The target is a DNA-binding transcriptional MerR regulator from Alphaproteobacteria.

Target sequence: MRIGELSKKTGIATSRIRFYERREILPKAVRGENGYREYPDRAVKVLSLIDDAQRLGFSLSEIRASLSEAAPDFPSRAAMIKALRSKLESIDQHMKDVRARRRAIVKLLDELSD

Starting nanobody (VHH), numbered sequentially along the chain: QVQLVETGGGLVQAGGSLRLSCAASGNIDIINTMGWFRQAPGKQRELVAAIIYGLGTTYADSVKGRFTISRDNTKGSVYLQMNSLKPEDTAVYYCAASKSFFPALPWDYWGRGTQVTVSS

Backbone model:
Amino acid sequence: MRIGELSKKTGIATSRIRFYERREILPKAVRGENGYREYPDRAVKVLSLIDDAQRLGFSLSEIRASLSEAAPDFPSRAAMIKALRSKLESIDQHMKDVRARRRAIVKLLDELSD
Amino acid sequence: QVQLVETGGGLVQAGGSLRLSCAASGNIDIINTMGWFRQAPGKQRELVAAIIYGLGTTYADSVKGRFTISRDNTKGSVYLQMNSLKPEDTAVYYCAASKSFFPALPWDYWGRGTQVTVSS
């Protein structure tokens, strides 16, 4: 399908779809004889997955890496579980770091308030 | 826009069965998750079951083994087979749909609901 139809079906602006393509997050469209972009029907589902991943706090580079492994196909359940488990480990480590940082600031405030 | 219409609710004795149906219409190509929520009087709405297109199903712990969500492979229709019904299953059941693949994220479209009453 062309980018206009893809935008209408997904509710995602054409500029954002092109941005994802330029950043190699969305696989590049195939060019037809007239030079216009043609997107496969699975692009609808891939764009929805990109949106979900961003809402879950995945960076664009993380999304690109995961989608590159699955290309040209939609990611498998196993691949998604692996990505989610890895993200959870990263979040858990970040929580530890933030807690340690909070403790350090509390101690510093106590020292400076004397 | 997506519209959802539930059918199949009613009154049933404990231990009985009901089958709920939900028909989706409109721009259904963007829907990746469909499911059923329920709300009992005085309680918050809770997810009962979801079907994620291409990925599988999930169920609330309280209904596992008794309820089965399924879909019509040609339409945007989704069904909830409810077996071994208990009085605790009494609620308004809502069909819902989402553009997301993750049931924990907010859901976009909701039906009007259908009453299920399980008598002891």
């Amino acid at each position: 399908m062309r980018i206009g139809e893809l935008s209408k079906k997904t509710g995602i602006a054409t500029s954002r779809i092109r941005f994802y393509e330029r950043r190699e997050i969305l696989p590049k469209a195939v060019r037809g004889e007239n030079g216009y972009r043609e997107y496969p029907d699975r692009a609808v589902k891939v764009l929805s997955l990109i949106d979900d991943a961003q809402r879950l706090g995945f960076s664009l580079s993380e999304i690109r890496a995961s989608l590159s492994e699955a290309a040209p196909d939609f990611p498998s359940r196993a691949a998604m579980i692996k990505a989610l488990r890895s993200k959870l480990e990263s979040i858990d480590q970040h929580m530890k770091d933030v807690r340690a940082r909070r403790r350090a600031i509390v101690k510093l405030l106590d020292e400076l308030s004397d | 826009q997506v519209q959802l219409v539930e059918t199949g609710g009613g009154l049933v004795q404990a231990g009985g069965s009901l089958r709920l149906s939900c028909a989706a219409s409109g721009n259904i190509d963007i829907i990746n998750t469909m499911g059923w929520f329920r709300q009992a009087p005085g309680k918050q709405r809770e997810l009962v079951a979801a079907i994620i297109y291409g990925l599988g199903t999930t169920y609330a712990d309280s209904v596992k083994g008794r309820f089965t969500i399924s879909r019509d492979n040609t339409k945007g229709s989704v069904y909830l087979q409810m077996n071994s019904l208990k009085p605790e299953d009494t609620a308004v059941y809502y069909c819902a749909a989402s553009k997301s693949f993750f049931p924990a994220l907010p859901w976009d479209y909701w039906g009007r609901g259908t009453q299920v009453t399980v008598s002891s």

None of these binders was made or assayed, and all structures and effects on binding are predictions.

## Round 1: L105K

The CDR3 mutation L105K was predicted to leave binding about the same. Leucine had packed against target residues D52 and L56, whereas lysine found no steady partner, despite the acidic D52. The binder's F102 left target L49, reached L84 and hydrogen-bonded to R55 through its backbone, which may have offset the loss. The starting design remained the parent sequence.

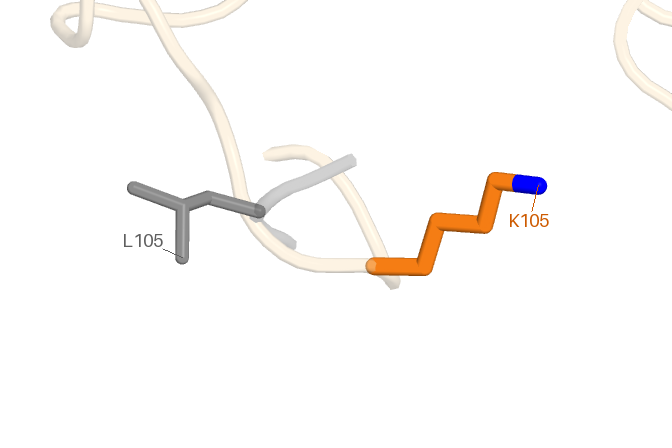
L105K, with the old binder overlaid on the new pose and no target residue near enough to draw; close-ups show old side chains in gray, new ones in orange and target residues in blue. Throughout, dashed lines are the polar contacts of just the one model drawn; a bond that most other predictions lack is treated as absent in the text.

## Round 2: F101E/F102Y

F101E/F102Y, in CDR3, was strongly disfavored by the calculation and was dropped. In the parent sequence, F101 lay against target K45, S48, L49 and F74, and F102 against L49, D52 and L56. The variant could not be placed reliably. A carboxylate seemed ill suited to this partly hydrophobic surface, although the added tyrosine hydroxyl may also have contributed.

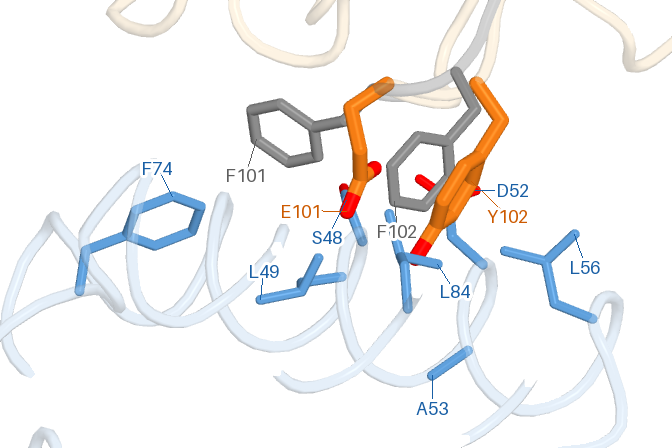
F101E/F102Y overlaid on the parent pose, near target S48, L49, D52, L56 and F74.

## Round 3: I31K/F102L

The I31K/F102L variant was expected to be a much weaker binder and was set aside. I31, in CDR1, had only grazed target K45, while F102 covered L49, D52 and L56. No dependable model of the complex emerged. Placing one lysine near another, removing an aromatic ring, or both could have been responsible.

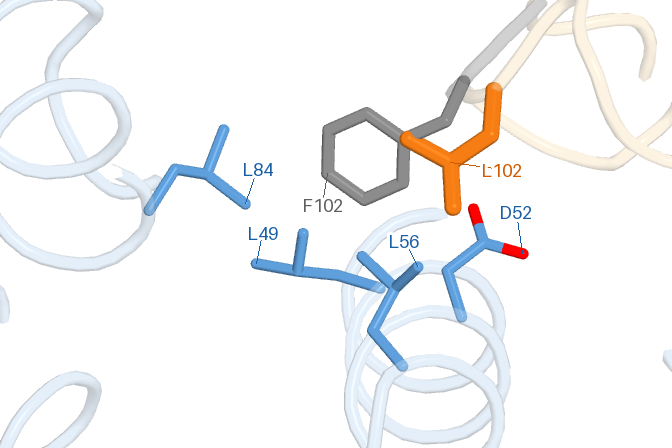
F102L with target L49, D52, L56 and L84.

## Round 4: L105F

L105F was predicted to boost binding and became the parent sequence. Phenylalanine kept the leucine's contacts with target D52 and L56 and extended to R55 on the same helix. A flat ring can rest against both a leucine and the long side chain of arginine, which plausibly explained the gain. In CDR1, N27 also came against target K9 and I30 against V44, while F102 in CDR3 lost touch with L49.

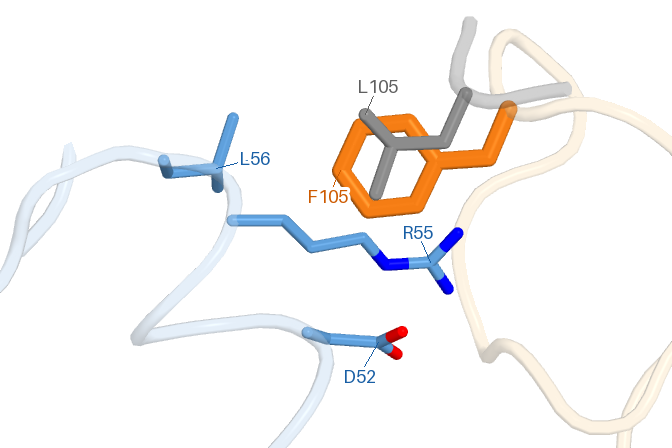
L105F with target D52, R55 and L56.

## Round 5: D29Q/N32E

For the CDR1 pair D29Q/N32E, the predicted effect was strongly negative. D29 had formed a salt bridge with target K9, and N32 a hydrogen bond with S48. The mutations removed the charge from the first position, added one to the second and lengthened both side chains. With no trustworthy pose for the variant, their effects could not be separated, and neither was kept.

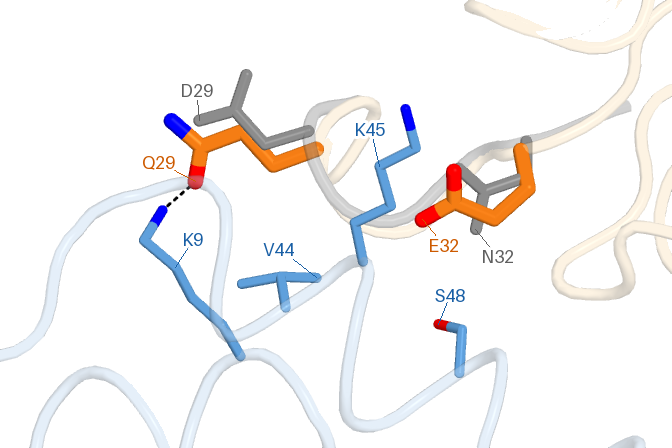
D29Q/N32E with target K9, V44, K45 and S48.

## Round 6: L55F

With L55F in CDR2, predicted binding was essentially unchanged. Leucine had rested on target R77 and M80, with its backbone hydrogen-bonded to R77. Phenylalanine preserved these interactions and also reached target F74. The site evidently had room for a ring, but the added contact brought no clear computed benefit, and leucine stayed.

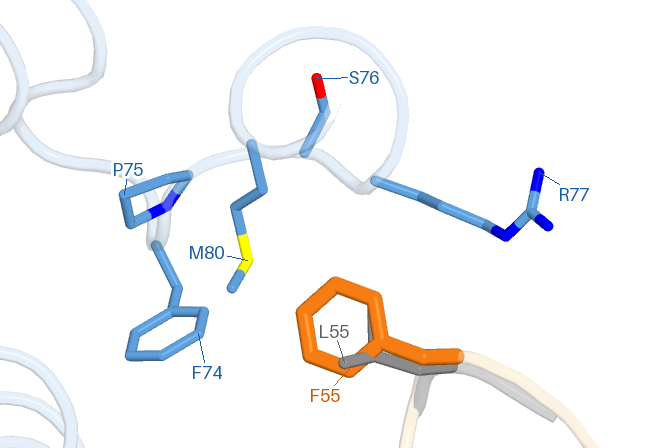
L55F with target F74, P75, S76, R77 and M80.

## Round 7: F101Y

The binder carrying F101Y was predicted to bind worse, so phenylalanine was retained. Tyrosine kept the packing on target S48, L49 and F74 and the bond from its own backbone to D52. It even added a hydrogen bond to the backbone of target K45, so the contacts alone did not explain the decline. Possibly the new bond failed to repay the cost of stripping water from the hydroxyl.

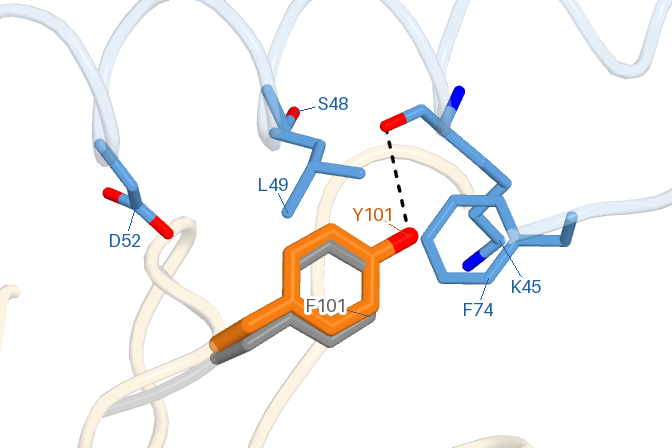
F101Y with target K45, S48, L49, D52 and F74.

## Round 8: G54A

The calculation favored G54A, in CDR2, and it was carried forward. Neither glycine nor alanine made steady contact with the target in these models. The differences lay in CDR1, where the backbones of D29 and I31 gained hydrogen bonds to target K45 and N32 packed against it, while N27 released K9 and I30 released V44. Alanine restricts a backbone more than glycine does, so it may have acted indirectly, by changing how the loops sat on the target.

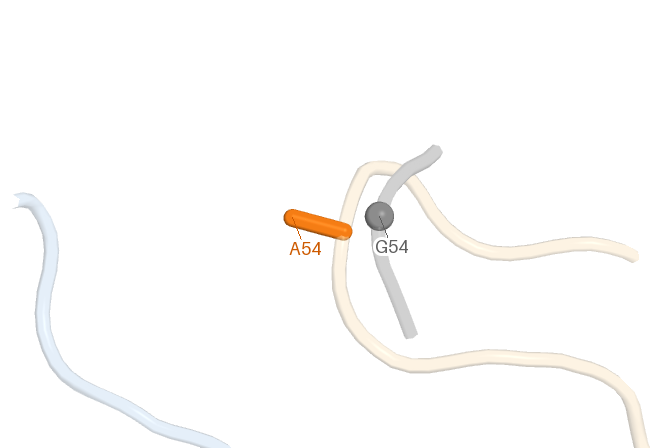
G54A, with no target residue near enough to draw.

## Round 9: F101D

F101D was predicted to diminish binding sharply and was rejected. The phenylalanine had spanned target K45, S48, L49 and F74, and without it no convincing pose was found. Aspartate probably could not cover the hydrophobic L49 and F74, and it would have brought a negative charge close to target D52.

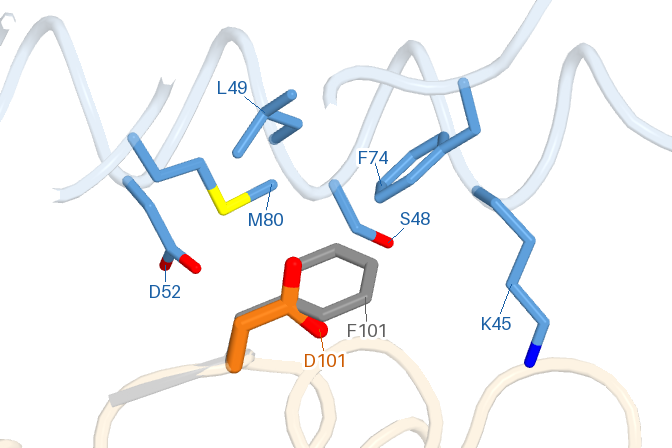
F101D overlaid on the parent pose, near target K45, S48, L49, D52 and F74.

## Round 10: F101P

With F101P, the nanobody was expected to be a far weaker binder, and the parent sequence stood. The position of this variant on the target was likewise uncertain. Proline is uncharged, but it offers little of the surface that the aromatic ring had presented to target L49 and F74. It also bends the chain and lacks an amide hydrogen, which would probably have cost the backbone bond to target D52.

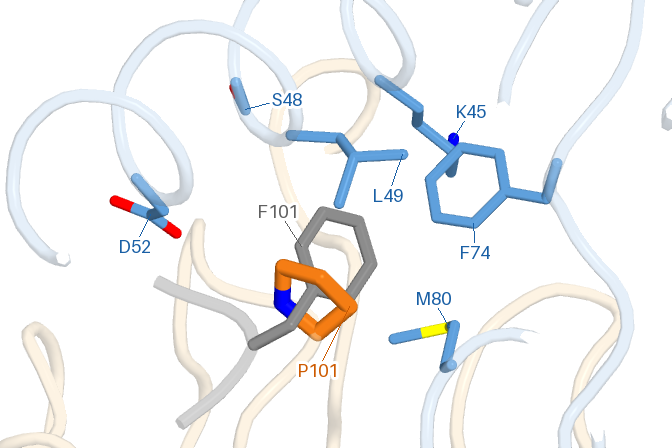
F101P with target K45, S48, L49, D52, F74 and M80.

## Round 11: S100K

S100K, in CDR3, had a negative predicted effect and was not adopted. Serine had hydrogen-bonded to target D52. Lysine merely lay against that aspartate, forming no salt bridge, and brought its positive charge near target R55. The lost bond and the repulsion were likely causes. Elsewhere, the binder's Y53 gained contact with target F74, and N32 stopped packing on K45.

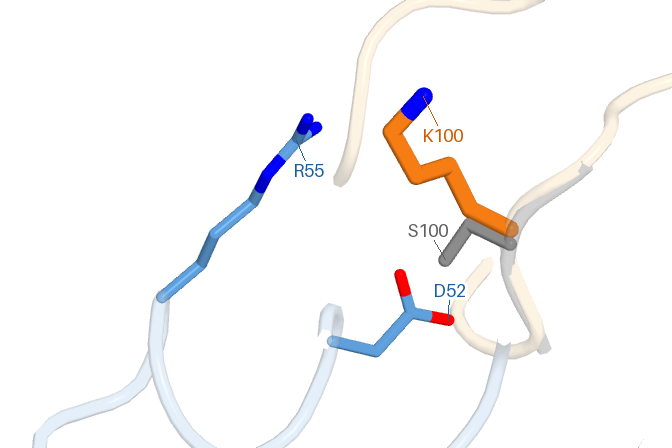
S100K with target D52 and R55.

## Round 12: N32Q

The CDR1 mutation N32Q was disfavored by the calculation, and asparagine stayed. It had hydrogen-bonded to target K45 and S48 and packed on K45, whereas glutamine only leaned on S48. The bonds from the backbones of D29 and I31 to target K45 disappeared as well. One extra methylene apparently put the amide out of register and disturbed the surrounding loop.

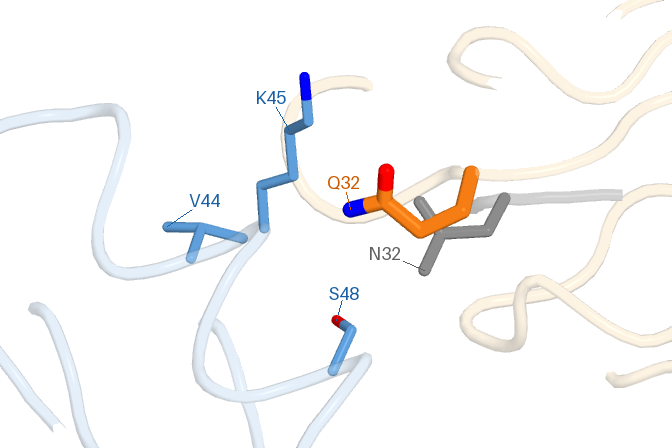
N32Q with target V44, K45 and S48.

## Round 13: D29E

D29E made no appreciable difference to predicted binding, so aspartate was kept. Glutamate preserved both the salt bridge with target K9 and the bond from its own backbone to K45. Unlike position 32, this site tolerated an extra methylene, perhaps because the flexible lysine could adjust to either acid.

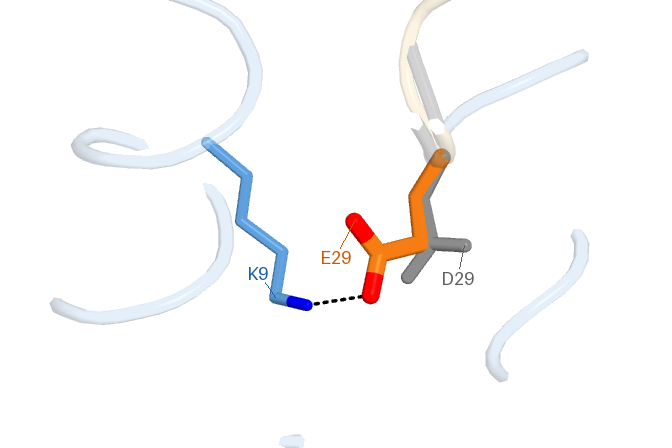
D29E with target K9.

## Round 14: I31E/F105Y

The I31E/F105Y variant was predicted to bind much worse and was discarded. I31 had bonded to target K45 through its backbone, and F105 had covered D52, R55 and L56. The variant had no credible pose in which to trace these contacts. Both mutations made a hydrophobic side chain more polar, and either could have caused the decline.

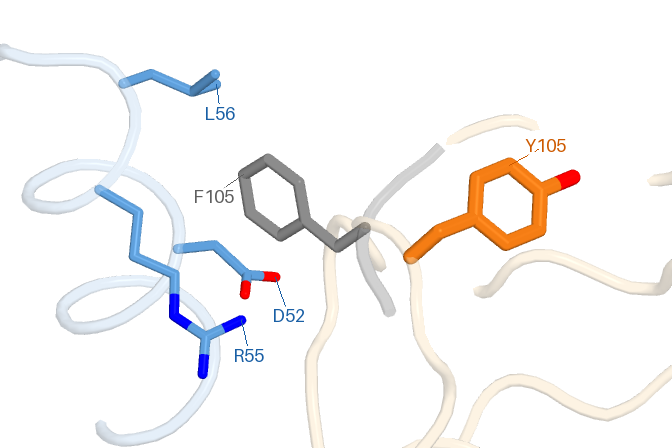
F105Y overlaid on the parent pose, near target D52, R55 and L56.

## Round 15: L55W/K99G

L55W/K99G was expected to give a stronger binder and became the parent sequence. Tryptophan kept the leucine's interactions with target R77 and M80, spread onto L49, F74 and S76, and hydrogen-bonded to the backbone of P75. Nearby in CDR2, Y53 met target F74 and the backbone of T57 bonded to R77, while in CDR1 N32 no longer packed on K45.

Position 99, in CDR3, only brushed target S48 as either lysine or glycine. The contacts therefore pointed toward the tryptophan, although the loss of a charge or added flexibility at 99 could also have helped.

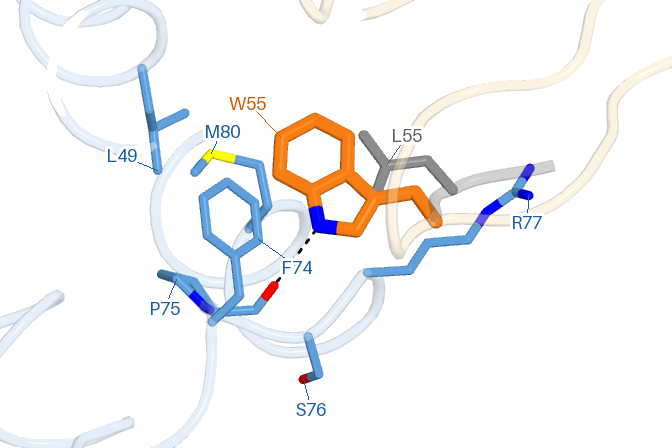
L55W with target L49, F74, P75, S76, R77 and M80.

## Round 16: T57D/F102D

The calculation strongly disfavored T57D/F102D, and both mutations were dropped. The backbone of T57, in CDR2, had bonded to target R77, while F102 lay on D52, L56 and M80. No reliable complex was obtained. An aspartate at 102 would have faced a like charge and hydrophobic side chains, a plausible mismatch, but its effect was not separated from that of T57D.

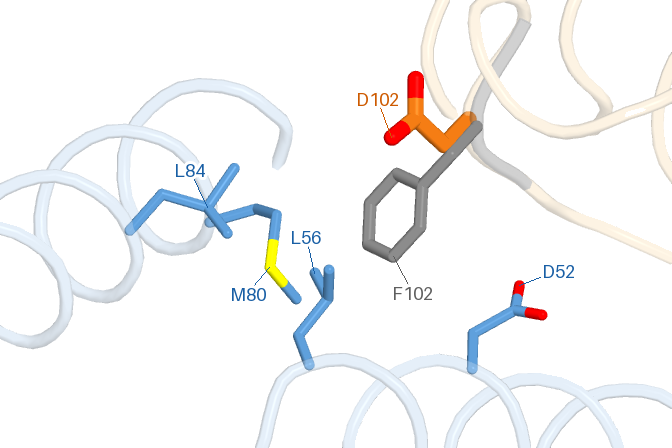
F102D overlaid on the parent pose, near target D52, L56, M80 and L84.

## Round 17: W55M

W55M was predicted to diminish binding, and tryptophan was retained. Methionine kept only the interactions with target R77 and M80, giving up L49, F74, S76 and the bond to P75. The bonds from the backbones of D29 and T57 to target K45 and R77 also vanished, as did F102's contact with M80. Because G99 was present in both designs, this comparison supported a role for tryptophan itself, probably through its broad ring and its NH donor.

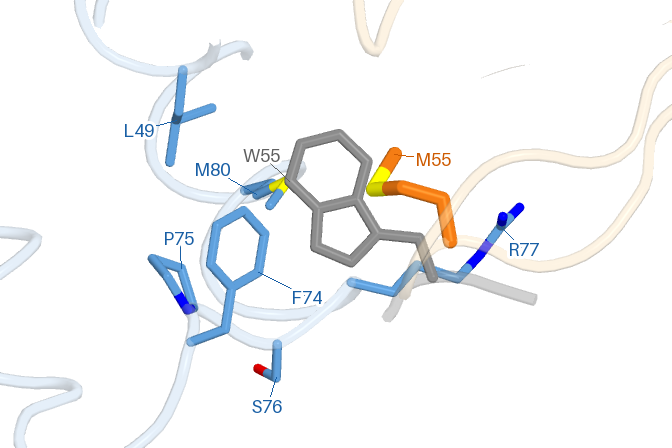
W55M with target L49, F74, P75, S76, R77 and M80.

## The resulting design

The best design came from round 15 and carried G54A/L55W/K99G/L105F. It was predicted to bind far better than the starting nanobody, with moderate confidence in the modelled interface.

Final sequence: QVQLVETGGGLVQAGGSLRLSCAASGNIDIINTMGWFRQAPGKQRELVAAIIYAWGTTYADSVKGRFTISRDNTKGSVYLQMNSLKPEDTAVYYCAASGSFFPAFPWDYWGRGTQVTVSS

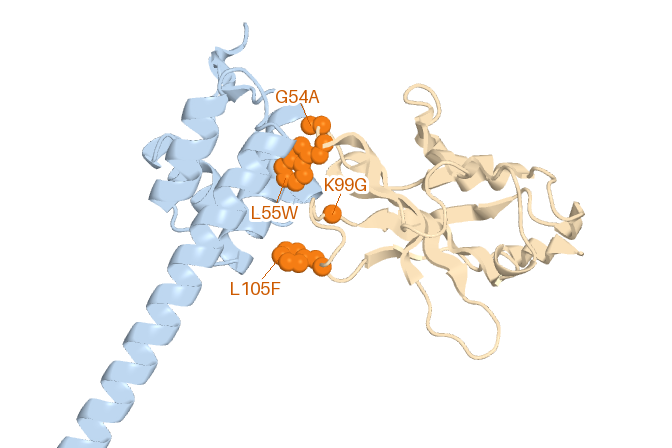
The final complex, with the target in pale blue, the binder in pale orange and the side chains that differ from the start as orange spheres.

## What the predictions favored

The predictions favored aromatic side chains over the target surface formed by L49, L56, F74 and M80. In CDR3, phenylalanine at 101 outperformed every replacement tried, and phenylalanine at 105 improved on leucine. F102 also lay in the interface, though it was only ever changed alongside another residue. In CDR2, tryptophan at 55 was preferred for its reach from target L49 to the loop at F74 to S76 and onward to R77 and M80. Alanine was favored over glycine at 54, and it touched target F74 in the final model.

The polar contacts called for short side chains at two positions: serine at 100 for target D52, and asparagine at 32 for target K45 and S48. Either acid served at 29, opposite target K9. The changes to avoid, according to the calculations, were an acid, proline or tyrosine at 101, a lysine at 100 beside target R55, a longer amide at 32, and methionine in place of the tryptophan at 55.